Biochemist: The target comes from TrkA, a Trk system potassium uptake protein of Micrococcaceae: MDVAVSTPRLMTALVEEAVEVGDVVRLLTLQAGGATLVEYTVPEDHPVIGYRVDHVQWPTDTVLTAILRDGAPIAPSADVVLEGSDELFFITTIAGEDQIRALFA

The starting design is a 72-residue minibinder: HDDDDEEEIRRLRRRIRLLMAILMSLADILRNRRDQLSPELVEAIEEAFDQLFEQYEEAEAELAAAEARARQ

A model of the two together, with the target as the first chain:
Amino acid sequence: MDVAVSTPRLMTALVEEAVEVGDVVRLLTLQAGGATLVEYTVPEDHPVIGYRVDHVQWPTDTVLTAILRDGAPIAPSADVVLEGSDELFFITTIAGEDQIRALFA
Amino acid sequence: HDDDDEEEIRRLRRRIRLLMAILMSLADILRNRRDQLSPELVEAIEEAFDQLFEQYEEAEAELAAAEARARQ
Repeated sequence: MDVAVSTPRLMTALVEEAVEVGDVVRLLTLQAGGATLVEYTVPEDHPVIGYRVDHVQWPTDTVLTAILRDGAPIAPSADVVLEGSDELFFITTIAGEDQIRALFA
Repeated sequence: HDDDDEEEIRRLRRRIRLLMAILMSLADILRNRRDQLSPELVEAIEEAFDQLFEQYEEAEAELAAAEARARQ
């Protein structure tokens, strides 16, 4: 059972970490390139609301991988329009986390 | 007791759906956008895919076990 105990902690971080609206939450740290999987929840009154995914200038070395809306994942295609309470998931670098934070500031 | 199993099953299903969505997006990025990304980010995406796929397999196994317990 020792292997099962070490693995659930990563799964717990993906599911049970408190989602903080308007802040970048690191979900997983990757060995390659100092990369991380991070989450950002769009505040209800953020100026980015109404913009298409392809109209946002995402940071270099950052990839939007998923959007959760109303509890369901949405593919982040170029024509998706961002809404309040959208949960955005990125693969990025440590520097990219700060750039995501600055982008939504 | 039985409420705990139902909540666990719901959490696992949500996790599995999210993991699969991210995995499919990463695969699409590697297939269609590799030349647009730095080599460092491509390597990170490949690592993320491997780690998240492992998490996905573990979550599927845990879901199967939780579903089996709930049937008893």

Where does it sit?

Structural biologist: Its two helices cover a largely hydrophobic surface, including target strand residues Leu28, Val63, Thr65, Phe89 and Ile91, with a target helix at Met11 and a loop around Ala32 alongside. All structures and outcomes here are computed, with no assay behind them. Residues are the binder's unless we call them the target's.

Biochemist: Can I order R15K+R33S without worrying about losing binding?

Structural biologist: Yes, predicted binding holds steady. On helix 1, Lys15 keeps arginine's contact with target Met11 but loses target Val15, and Ser33 gives up a marginal touch on target Val63. The starting design remains the current lead.

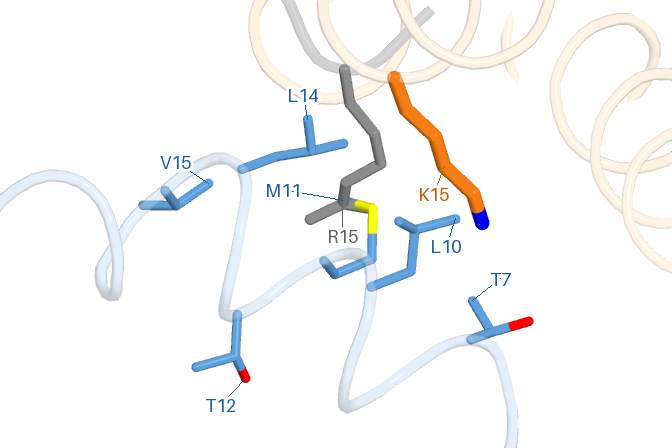
R15K near target Met11 and Val15, with the old side chain gray, the new one orange and target residues blue. Each close-up shows one of several predicted models, with close polar atoms joined by dashes; the discussion ignores those that don't recur across predictions.

Biochemist: Is L37Y predicted to bind more tightly than the current lead?

Structural biologist: Yes, more tightly, so it takes over. This loop residue rests on target Val63 before and after, and Ala44 now meets target Ala32. The broad ring may cover the valine better.

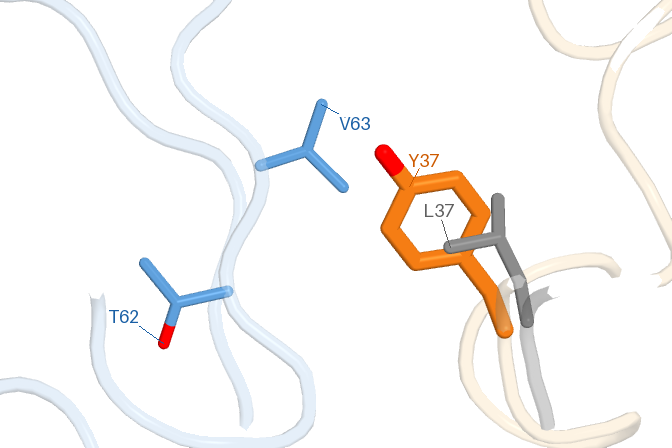
L37Y beside target Thr62 and Val63.

Biochemist: How does R14V+R15A compare?

Structural biologist: It probably outperforms the current lead, and both substitutions carry forward. Arg14 only grazed target Gly71, whereas Val14 lies against target Val15. Ala15 keeps target Met11 and adds target Thr12. Compact nonpolar groups may let helix 1 nestle against the target helix, though I can't divide the credit.

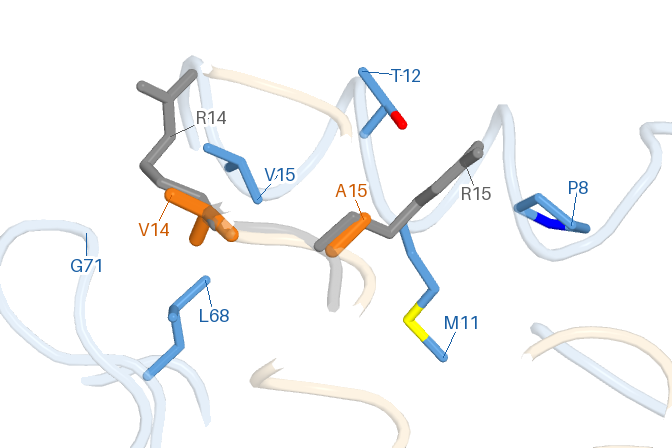
R14V and R15A near target Met11, Thr12, Val15 and Gly71.

Biochemist: Is L41D+L52I safe to order?

Structural biologist: No, predicted binding drops sharply, so we keep the lead. On helix 2, Leu41 lay against target Asp61, and aspartate loses that contact, plausibly through charge repulsion. Ile52 leaves target Leu28 and Leu37 and merely brushes target Ile91. Either could be responsible.

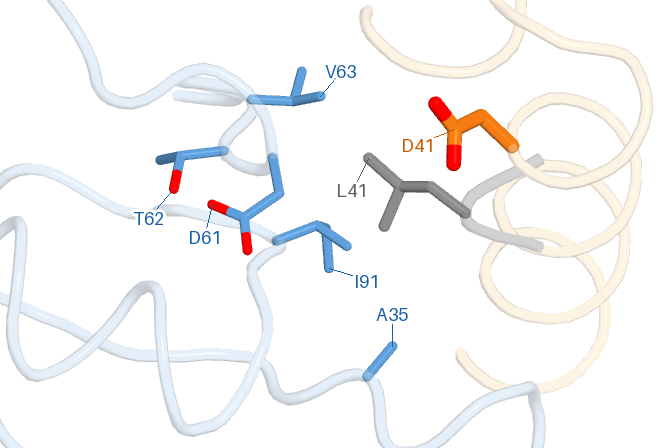
L41D near target Asp61, Val63 and Ile91.

Biochemist: Should we expect tighter binding from L26K+E47D?

Structural biologist: No, far weaker, and neither is kept. Lys26 loses leucine's contact with target Ile91. Glu47 lay along target Leu30 and Gln31 and hydrogen-bonded to the backbone of target Gln31 and Ala32. Aspartate, one carbon shorter, seems unable to make those bonds and touches only the alanine.

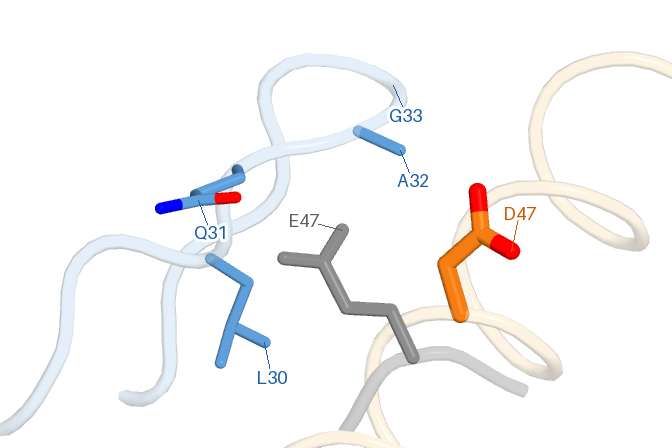
E47D beside target Leu30, Gln31, Ala32 and Gly33.

Biochemist: How do you rate S25T+E46A?

Structural biologist: It likely beats the current lead, and replaces it. Thr25 retains serine's hydrogen bond to the backbone of target Thr65, and Ile22 now packs against that threonine. Position 46 has no stable target contact either way. Threonine's extra methyl may improve the fit, but this variant doesn't isolate it.

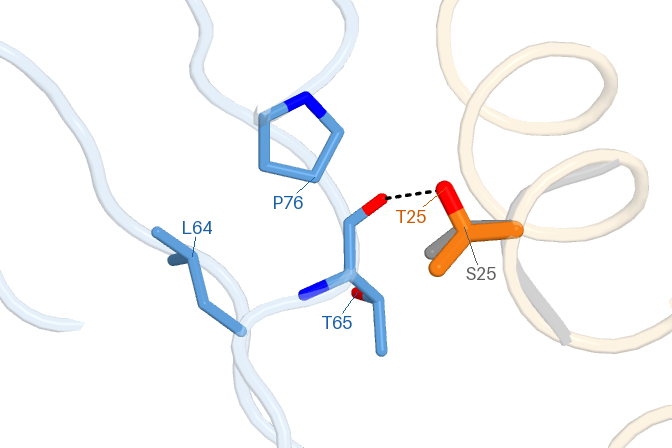
S25T beside target Leu64, Thr65 and Pro76.

Biochemist: Could I order E47K+A59R without sacrificing binding?

Structural biologist: No, binding likely drops, so the lead stands. Lys47 touches target Ala32 but loses both backbone hydrogen bonds, which fits an amine's inability to accept them. Further along helix 2, Arg59 meets target Thr7 where alanine met target Pro8.

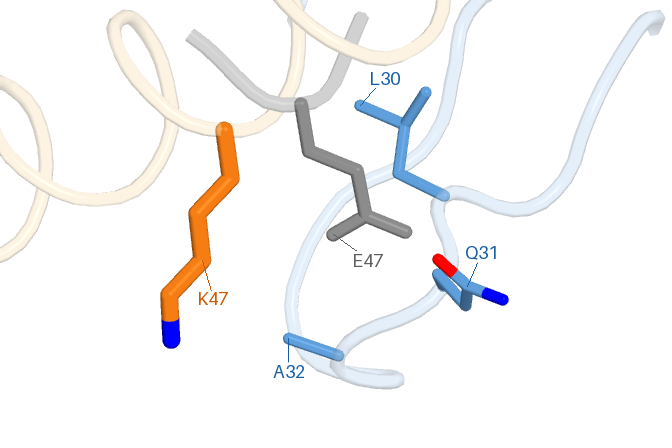
E47K beside target Leu30, Gln31 and Ala32.

Biochemist: Does L18A+Y37F bind more tightly in the predictions?

Structural biologist: No, less tightly, and it is set aside. Ala18 contacts target Leu14 and Leu68 but loses leucine's hold on target Phe89. Phe37 still covers target Val63. I suspect the lost hydrophobic bulk at 18, although the missing tyrosine hydroxyl could also matter.

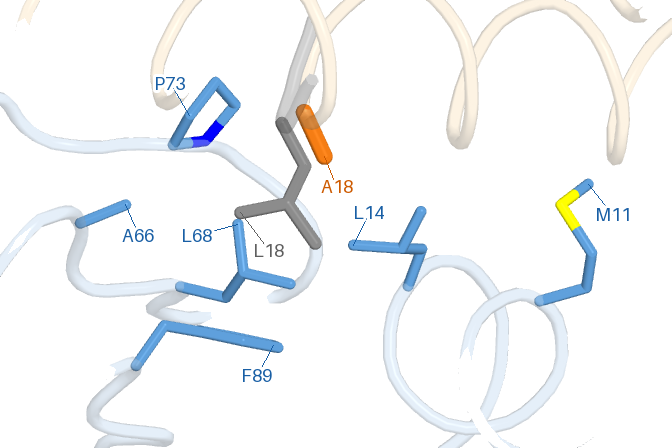
L18A among target Leu14, Leu68, Pro73 and Phe89.

Biochemist: What is your assessment of I22V+L52N?

Structural biologist: It probably falls far short of the current lead, which stays. Val22 preserves the contact with target Thr65, but Asn52 loses target Leu28 and Leu37. A polar amide is a poor partner for two leucines, making 52 the likelier cause.

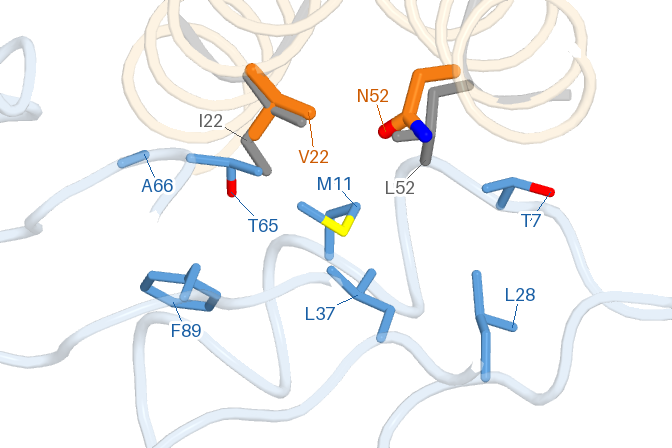
I22V and L52N with target Leu28, Leu37 and Thr65.

Biochemist: Can I safely order E40I?

Structural biologist: Yes, binding should be about the same, so the lead is unchanged. Glu40 skimmed target Gly33, and isoleucine sits against it more fully. Glycine has no side chain, so there may be little to gain.

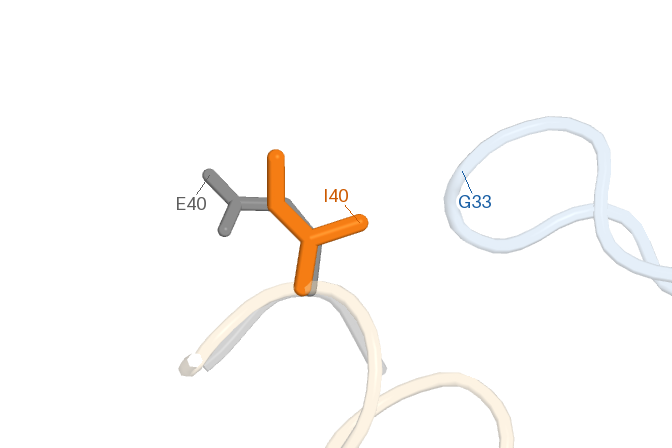
E40I beside target Gly33.

Biochemist: Is R11Q modelled as the tighter binder?

Structural biologist: No, just as tight, and we keep arginine. Gln11 still touches target Thr12 but forfeits a salt bridge to target Glu16. That charge pair apparently contributes little.

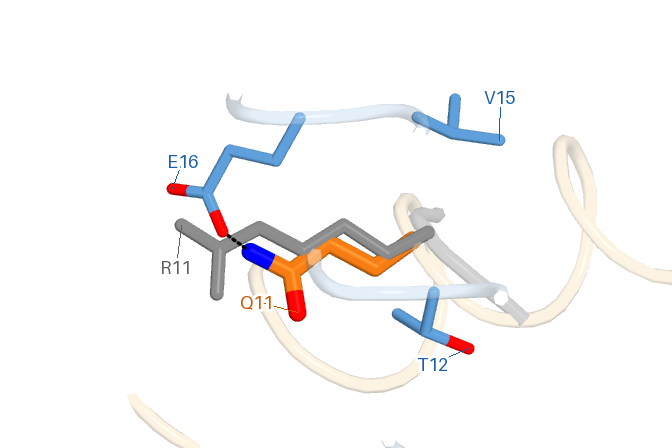
R11Q near target Thr12, Val15 and Glu16.

Biochemist: How does I22T+L52V measure up?

Structural biologist: It probably underperforms the current lead by a wide margin, so neither substitution stays. Thr22 has only a faint hold on target Thr65 and Ala66. Val52 hardly reaches target Leu28 and loses target Leu37. Isoleucine's similar trouble suggests that 52 needs leucine's shape as well as its hydrophobicity.

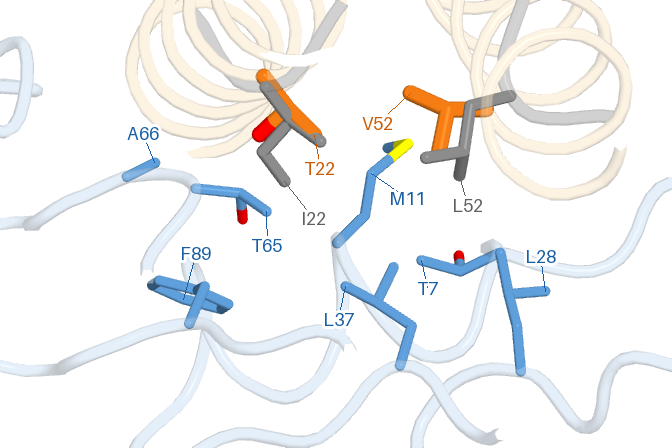
I22T and L52V with target Leu28, Leu37, Thr65 and Ala66.

Biochemist: Would ordering I22W+L41M preserve binding?

Structural biologist: No, it is expected to weaken, and the lead holds. Trp22 hydrogen-bonds to target Thr65 and spreads onto target Leu10, Leu14, Leu37, Ala66 and Phe89. Met41 adds target Val63 and Ile91 to its Asp61 contact. But the binder shifts, and Arg11 and Ala15 leave target Thr12. The bulky indole may force a poorer overall fit.

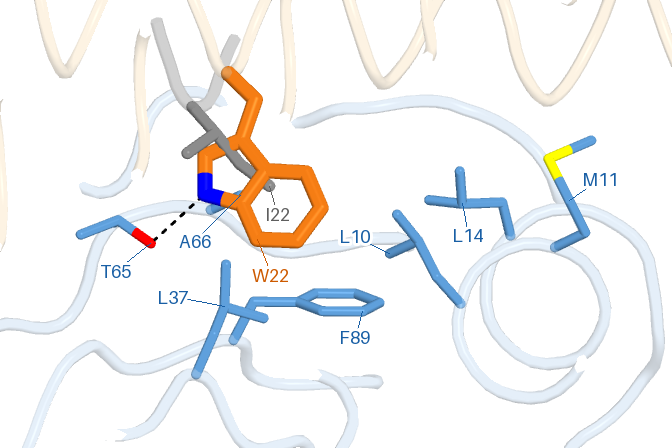
I22W among target Leu10, Leu14, Leu37, Thr65, Ala66 and Phe89.

Biochemist: Does A21R+L41F tighten predicted binding?

Structural biologist: No, it is about equal, so neither is adopted. Ala21 made only glancing contacts, while Arg21 reaches target Ala66, Ile74 and Ala75. Phe41 extends from target Asp61 across Thr62, Val63 and Ile91 to Thr93. Meanwhile Glu43 and Ala44 leave target Ala32, perhaps offsetting the gains.

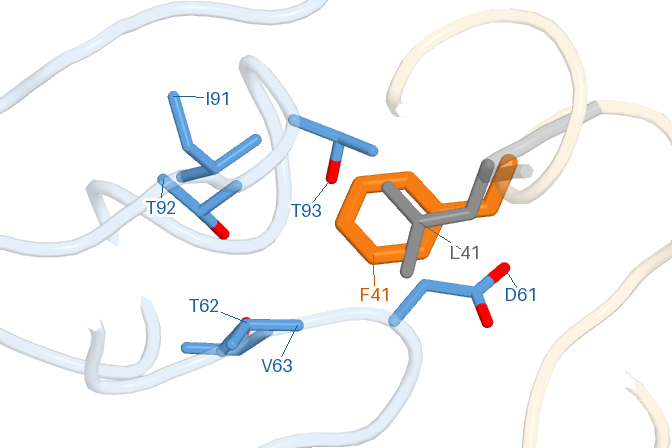
L41F with target Asp61, Thr62, Val63, Ile91, Thr92 and Thr93.

Biochemist: How would you judge V14I+Q55F?

Structural biologist: It probably matches the current lead, which we retain. Ile14 firms up light contacts with target Val15, Leu68 and Gly71. On helix 2, Phe55 trades target Thr7 for target Ser6 and Leu28, while Ala15 loses target Thr12. The extra hydrophobic bulk brings no evident net benefit.

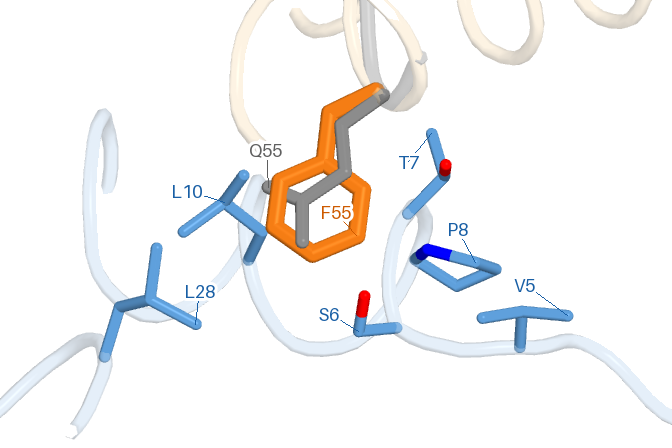
Q55F near target Ser6, Thr7 and Leu28.

Biochemist: Can I order A21V+I29V without losing binding?

Structural biologist: Yes, binding should improve, making this the current lead. Val21 settles against target Ala66, Pro73 and Ala75, apparently filling space that alanine left. Val29 loosens its contact with target Val63, and Ser38 gains a backbone hydrogen bond to target Asp61. Val21 is the plausible contributor, though the two come together.

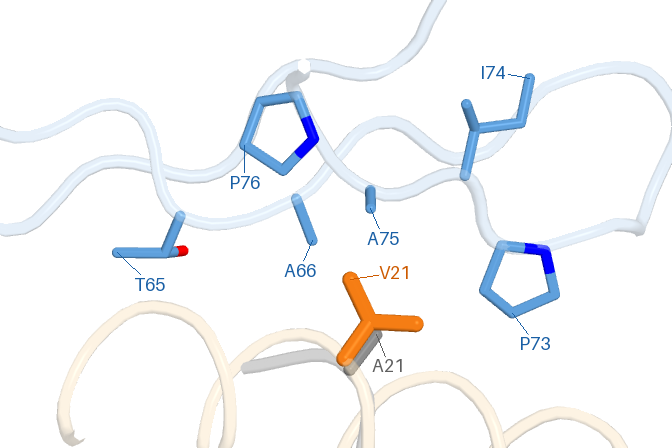
A21V beside target Ala66, Pro73 and Ala75.

Biochemist: Is S38K+E40M expected to bind more tightly?

Structural biologist: No, less tightly, so it is dropped. In the loop, Lys38 replaces serine's hydrogen bonds to target Asp61 with a salt bridge. Met40 loses light contacts with target Ala32 and Gly33, and Glu47 loses its bond to that alanine. A flexible lysine may anchor the loop less precisely, but methionine could contribute too.

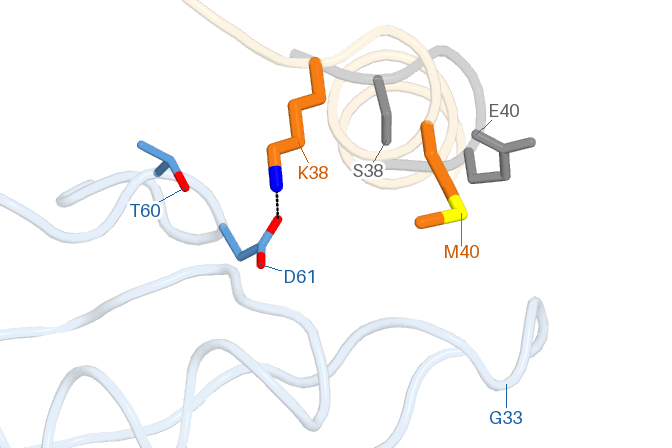
S38K and E40M near target Gly33, Thr60 and Asp61.

Biochemist: Which design comes out best overall?

Structural biologist: The one carrying R14V+R15A+A21V+S25T+I29V+L37Y+E46A. It is predicted to bind far better than the starting design, with a confidently modelled interface: HDDDDEEEIRRLRVAIRLLMVILMTLADVLRNRRDQYSPELVEAIAEAFDQLFEQYEEAEAELAAAEARARQ

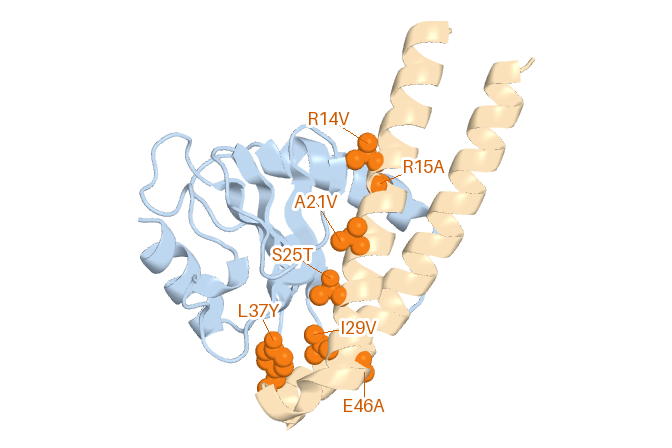
The final complex, with the target pale blue, the binder pale orange and side chains that differ from the start as orange spheres.

Biochemist: So what does this target want from a binder?

Structural biologist: The predictions favor hydrophobic side chains of the right size, although paired substitutions leave most individual contributions inferred. That means leucine at 52 against target Leu28 and Leu37, at 18 against target Phe89, and at 26 against target Ile91. They also favor isoleucine at 22, valine at 21 beside target Pro73, tyrosine at 37 over target Val63, and compact nonpolar residues at 14 and 15.

The preferred polar anchors are hydrogen bonds: Glu47 to the backbone of target Gln31 and Ala32, Thr25 to the backbone of target Thr65, and Ser38 to target Asp61. Position 11 tolerates glutamine, and 40 tolerates isoleucine.

The predictions argue against shortening or reversing the charge of Glu47, putting polar or beta-branched residues at 52, placing charges at 26 or 41, and crowding 22 with tryptophan. Extra contacts or a new salt bridge don't by themselves mean tighter predicted binding.